Scientist: The target is a polymerase beta nucleotidyltransferase domain-containing protein from the Parcubacteria group.

Target sequence: MIHMTSSEKRIKQQIKAISDMIATRFNPQRIILFGSHAWGSPTSNSDVDLFIIQQSRKTRLERQREIRSSLFPPELAIDLFVYTPKEVERRLAMGDFFVKDIMTKGKVLYARE

Starting minibinder: MEEEIEKVREKLLKQVEKYRKYMGEDAELLEVLIRDEDSDLSEVIKSVAYVLRKYGGDEEEEIIEDFLAIEAIYRALQ

Predicted complex (target, then binder):
Amino acid sequence: MIHMTSSEKRIKQQIKAISDMIATRFNPQRIILFGSHAWGSPTSNSDVDLFIIQQSRKTRLERQREIRSSLFPPELAIDLFVYTPKEVERRLAMGDFFVKDIMTKGKVLYARE
Amino acid sequence: MEEEIEKVREKLLKQVEKYRKYMGEDAELLEVLIRDEDSDLSEVIKSVAYVLRKYGGDEEEEIIEDFLAIEAIYRALQ
């Protein structure tokens, strides 16, 4: 019953390659796939939503710019959100259901131990 | 540039109030996130879309488009 189009297989391979490259170059704490590719019904036009947990002294904008520039040239529409562990802790303490769902229902692509 | 970002927050708060019935109990949290200066407003708009897809019914796409128009303004300021 498993049926995966060549487009779906290519997108999954691209997502894995992107996660591996980010993990190698930036060594984040965690990379989490969320949104339609993790908990919905993605199409070939769906954005790939990545939530990255990375300890850093840089601002969130700087962290996102650095990782985004490393994906050049982009082949997928990728949304990046790059939070520090402390920023994640703050959002969870505020009751941020979106971050909570990312952390509990998202697909962990990479985790540093 | 802070004045322009505050205008974006005001637009977002107005849209949350306009569509509050489609957001359930989550509307109050979304307002808190919009007002928080540490928030990434593009991520907050993702949170709005997530809420609307969870509760919104047939009109969610039109409502999401209104928020995406505001996101476009925000991204132009970045």

Colleague: Every structure and every effect on binding here is computed, not measured.

Scientist: What do E43N, K46P, S47I and Q78E do to the binder in the first trial?

Colleague: Predicted binding is much weaker, and the variant cannot be placed reliably. In the starting design, our reference, Glu43, Lys46 and Ser47 on the third helix touch the target's Phe98, and Lys46 forms salt bridges with its Asp47, Asp49 and Asp79. Proline removes that charge and may distort the helix, though no mutation is isolated.

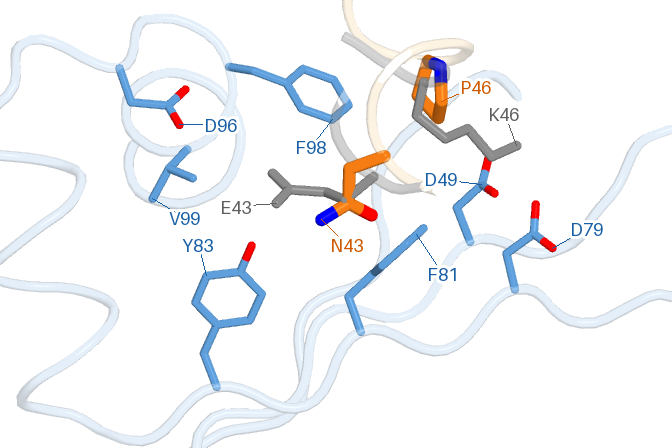
K46P and E43N overlaid on the reference pose near target Asp49, Asp79, Phe81 and Phe98, with old side chains gray, new ones orange and target residues blue. Only one of the repeated predictions is pictured each time, with dashes for its possible hydrogen bonds; the text counts only contacts that most of the models share.

Scientist: And L33G, D40N, E43Y and Y50S?

Colleague: This variant is predicted to bind much more weakly, with no dependable pose. The binder's Tyr50 lies against target Trp39, Phe97 and Phe98 and hydrogen-bonds to Asp101, while its Leu33 touches target Asp96. Serine and glycine offer far less surface, which may contribute.

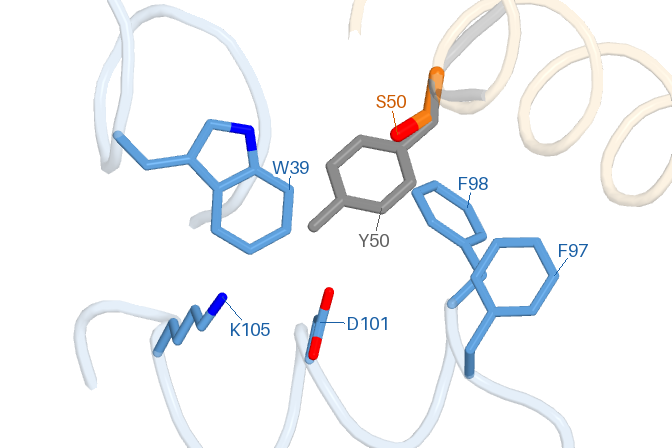
Y50S overlaid on the reference pose near target Trp39, Phe97, Phe98 and Asp101.

Scientist: What about D26H alone?

Colleague: Predicted binding is weaker. Asp26, on the binder's second helix, rests against target Phe97. Histidine might seem a reasonable partner for a ring, but its placement is uncertain and the contacts don't explain the loss.

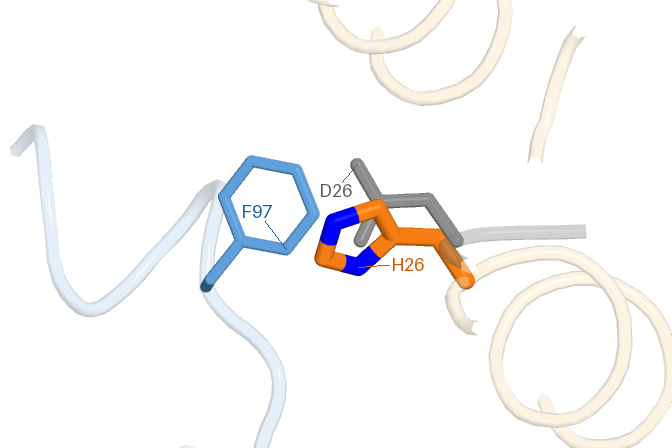
D26H beside target Phe97.

Scientist: How does L29F fare?

Colleague: Predicted binding is about the same, so the reference stays. Leu29, on the same helix, touches target Gly95, Asp96 and Phe97. Phenylalanine keeps those contacts and reaches Met94, so there seems to be room for a larger hydrophobic group.

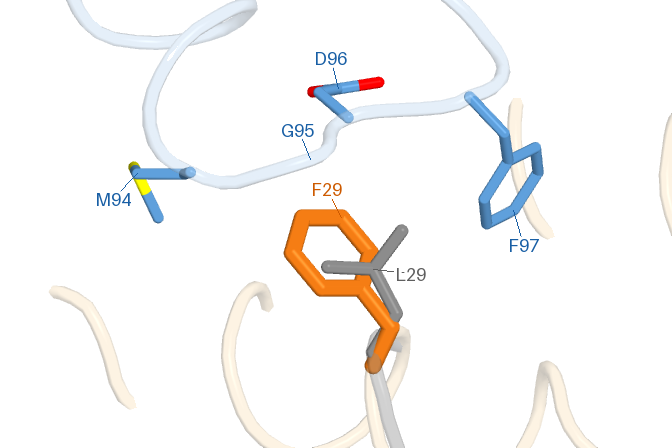
L29F with target Met94, Gly95, Asp96 and Phe97.

Scientist: And L29N at that position?

Colleague: It is predicted to bind much more weakly, and no clear pose emerges. Since leucine and phenylalanine both serve, I infer that this spot beside target Phe97 prefers a nonpolar side chain to a small amide.

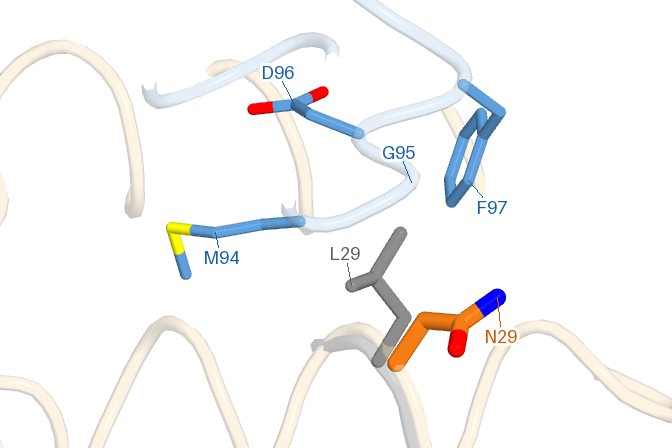
L29N overlaid on the reference pose near target Met94, Gly95, Asp96 and Phe97.

Scientist: What happens with Y50R?

Colleague: Predicted binding is weaker, and the pose is uncertain. Arginine could in principle pair with target Asp101, but it probably replaces the tyrosine ring poorly among the target's Trp39, Phe97 and Phe98.

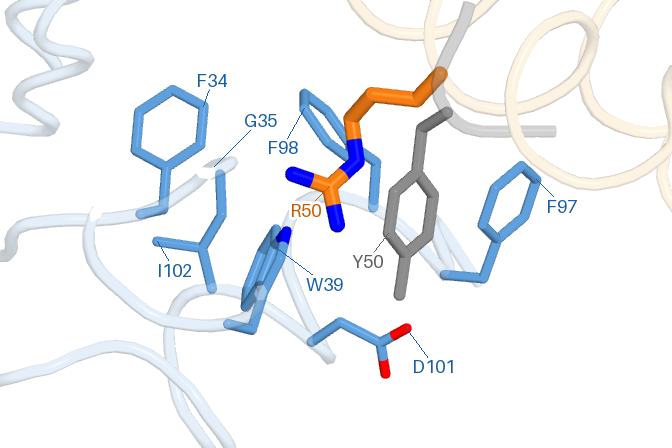
Y50R overlaid on the reference pose near target Trp39, Phe97, Phe98 and Asp101.

Scientist: What does D40P do?

Colleague: The variant is predicted to bind more weakly and has no trustworthy placement. Asp40, in the loop before the binder's third helix, only grazes target Arg60, Gln64 and Phe81. Proline might constrain the loop or remove a useful charge near the arginine.

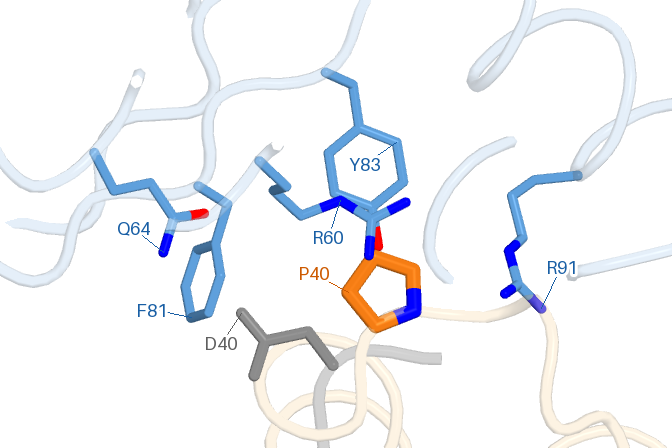
D40P overlaid on the reference pose near target Arg60, Gln64 and Phe81.

Scientist: How about A49K?

Colleague: Predicted binding is much weaker, with no reliable pose. The binder's Ala49 makes no lasting contact with the target, so the contacts don't explain this. A long, charged side chain might disturb how the third helix fits into the binder.

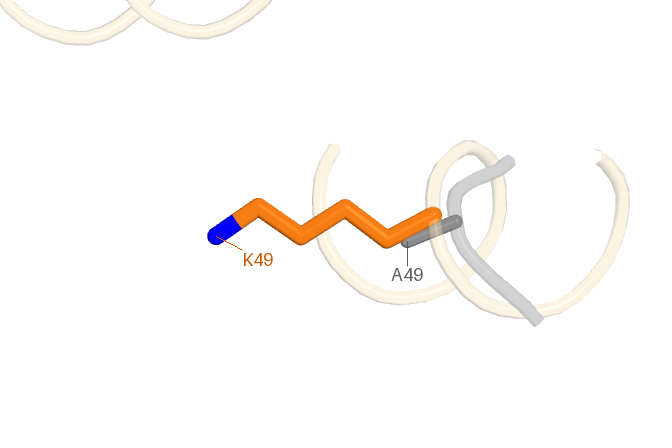
A49K, with no target residue close enough to draw.

Scientist: What comes of D26M, V32L, D38T and S42N together?

Colleague: They give much weaker predicted binding and an unresolved pose. The binder's loop residue Asp38 forms a salt bridge with target Arg90 and a backbone hydrogen bond to Arg60, while Val32 and Ser42 only skim the target. Threonine cannot keep that salt bridge, but altering Asp26 beside target Phe97 could also matter.

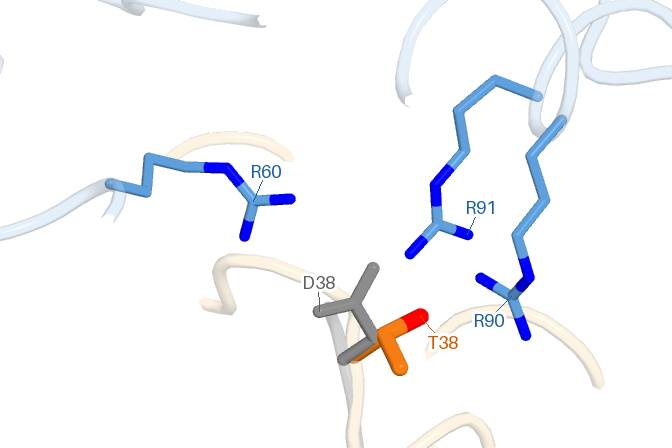
D38T overlaid on the reference pose near target Arg60, Arg90 and Arg91.

Scientist: And D40N, E43D, Y50R and V51I?

Colleague: This combination is predicted to bind more weakly, and its position is unclear. It shortens the binder's Glu43 near target Phe81 and enlarges its Val51 against target Phe97. Y50R was unfavorable alone, so the other mutations evidently don't rescue it.

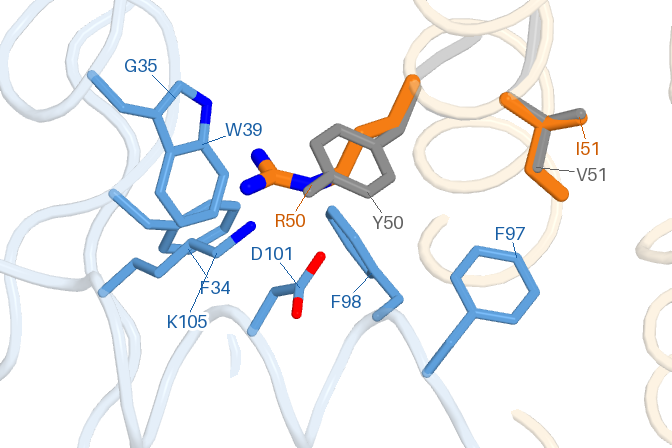
Y50R and V51I overlaid on the reference pose near target Trp39, Phe97, Phe98 and Asp101.

Scientist: What about V32Y, E43Y, Y50W and Q78E?

Colleague: Predicted binding is much weaker, without a credible pose. Tryptophan keeps binder position 50 aromatic, but is bulkier and lacks the hydroxyl that can bond to target Asp101. With Glu43 also replaced, and Val32 and Gln78 changed at the interface's fringe, the cause stays open.

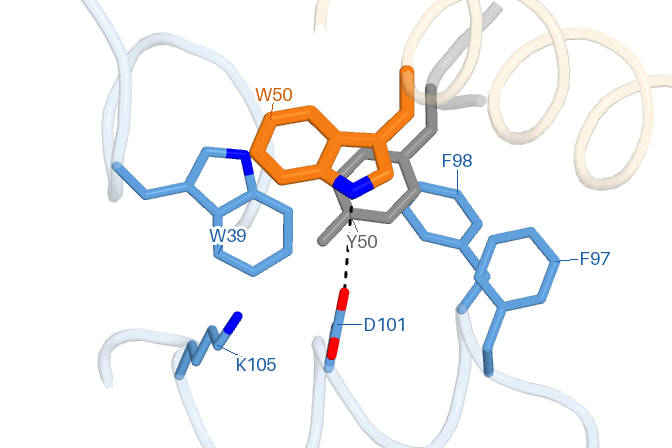
Y50W with target Trp39, Phe97, Phe98 and Asp101.

Scientist: What does E71D do?

Colleague: It is predicted to bind much more tightly and becomes the reference. Neither side chain at this position, on the binder's fourth helix, steadily touches the target. Elsewhere, binder Asp40 settles against target Arg60, Ser42 against Phe81 and Lys46 against Phe34. Binder Leu29 loses target Asp96, and Lys46 loses its salt bridge to Asp47. The shorter acid may help indirectly, but these shifts don't clearly explain so large a gain.

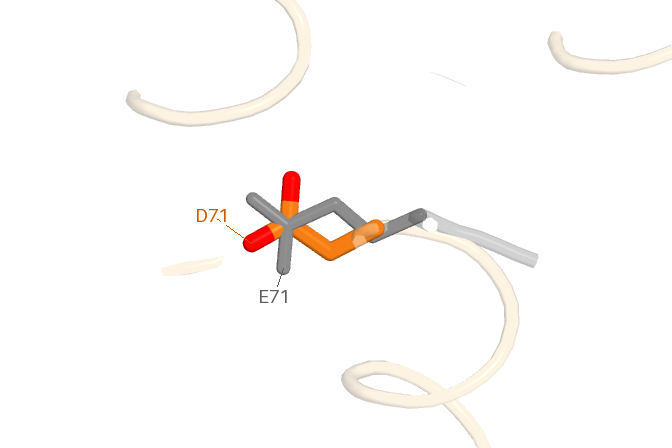
E71D, with no target residue close enough to draw.

Scientist: On that reference, what about L33M, D36Y, D38Y and S42V?

Colleague: Predicted binding is much weaker. The binder adopts a different pose, where none of these positions keeps a steady contact. Previously its Leu33 touched target Arg91 and Asp96, and its Ser42 touched Phe81. Its Asp36 paired with target Arg90 and Arg91, and Asp38 with Arg90. Tyrosines cannot make those salt bridges, which may help explain the move.

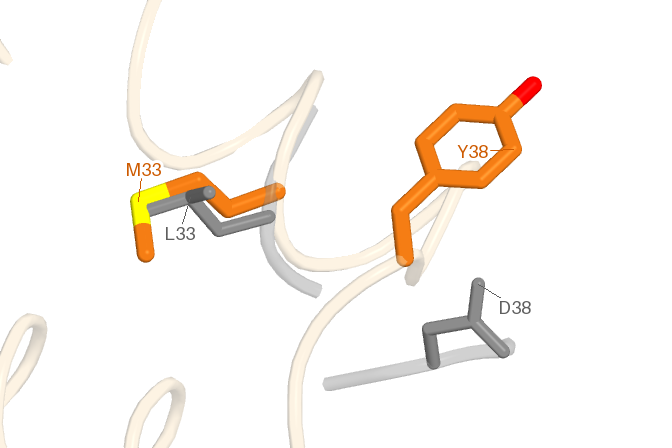
D38Y and L33M, with the old binder overlaid on the new pose and no target residue close enough to draw.

Scientist: And L29F, K46F, S47M and V51A?

Colleague: This variant is predicted to bind much more tightly, and all four mutations join E71D in the new reference. Binder Phe46 gives up lysine's salt bridges to target Asp49 and Asp79 but stays against Phe34, Asp79, Phe81 and Phe98. Met47 reaches target Phe97 as well as the Phe98 that serine touched. Binder Phe29 meets target Met94, Asp96 and Phe97, and Ala51 keeps valine's contact with Phe97, which binder Leu30 now joins.

The charge pairs shift too. Binder Glu43 gains salt bridges with target Arg60 and Arg91, while Asp36 loses Arg91 and Asp38 loses its bonds to Arg60 and Arg90. Better hydrophobic coverage of the target's rings is a plausible reason for the gain, but no single mutation can take the credit, and L29F alone was neutral earlier.

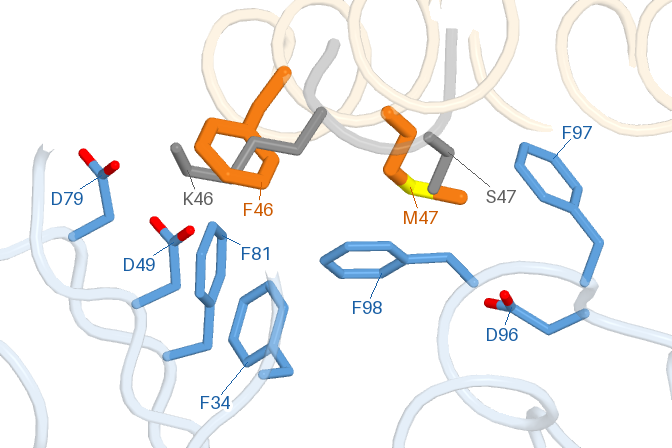
K46F and S47M with target Phe34, Asp49, Asp79, Phe81, Phe97 and Phe98.

Scientist: From there, what do D26S, E43D, F46L and Y50I do?

Colleague: Predicted binding is much weaker, and the placement becomes unreliable. Leucine and isoleucine keep binder positions 46 and 50 hydrophobic but remove their rings, along with the hydrogen bond to target Asp101. Aspartate at 43 may also fall short of the target's arginines. These effects can't be separated from each other or from D26S.

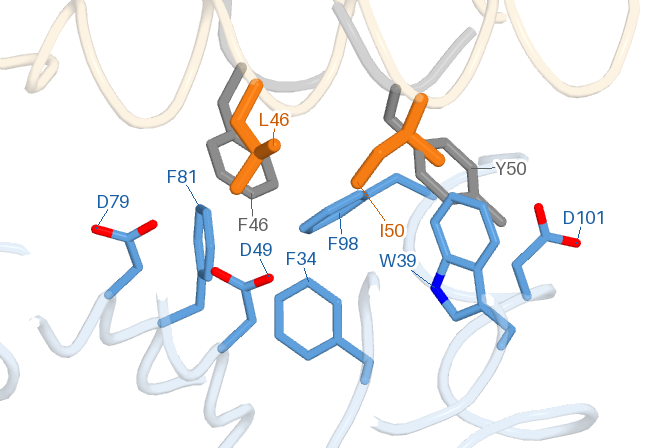
Y50I and F46L with target Phe34, Trp39, Phe81, Phe98 and Asp101.

Scientist: And E43Q alone?

Colleague: It is predicted to bind much more weakly. Binder Glu43 forms salt bridges with target Arg60 and Arg91, hydrogen-bonds to Tyr83 and lies against Phe81. Glutamine keeps Phe81 and bonds to target Gln64, but loses the rest. The side chains are nearly the same size, so the negative charge is probably what matters.

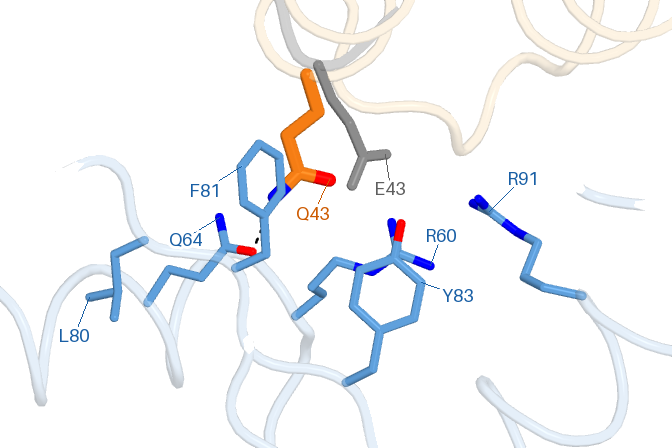
E43Q with target Arg60, Gln64, Phe81, Tyr83 and Arg91.

Scientist: Which design is best overall?

Colleague: The one carrying L29F, K46F, S47M, V51A and E71D. It is predicted to bind much more tightly than the start, and its modelled interface is well defined.

Its sequence is: MEEEIEKVREKLLKQVEKYRKYMGEDAEFLEVLIRDEDSDLSEVIFMVAYALRKYGGDEEEEIIEDFLAIDAIYRALQ

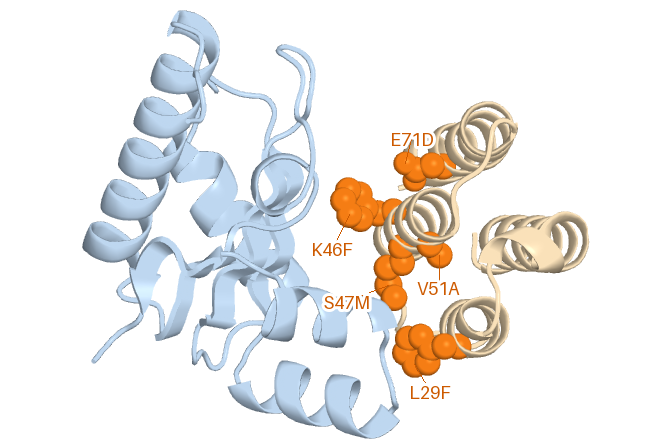
The final complex, with the target pale blue, the binder pale orange and side chains that differ from the start as orange spheres.

Scientist: So what does this target want from a binder?

Colleague: The predictions favor hydrophobic cover for its aromatic residues, with well-placed polar partners alongside. Binder Phe46 covers target Phe34, Phe81 and Phe98, and Met47 spans Phe97 and Phe98, though both arrived in a group. Position 29 accepts leucine or phenylalanine beside target Phe97, which binder Asp26, Leu30 and Ala51 also surround. Tyrosine suits position 50, offering a ring to the target's Trp39, Phe97 and Phe98 and a hydrogen bond to Asp101, which also pairs with binder Lys54. Position 43 favors glutamate between target Arg60 and Arg91, and aspartate is preferred at 71 despite making no steady contact.

The predictions argue most strongly against neutralizing Glu43, putting asparagine at 29 or placing lysine at 49. They also disfavor histidine at 26, proline at 40 and arginine at 50.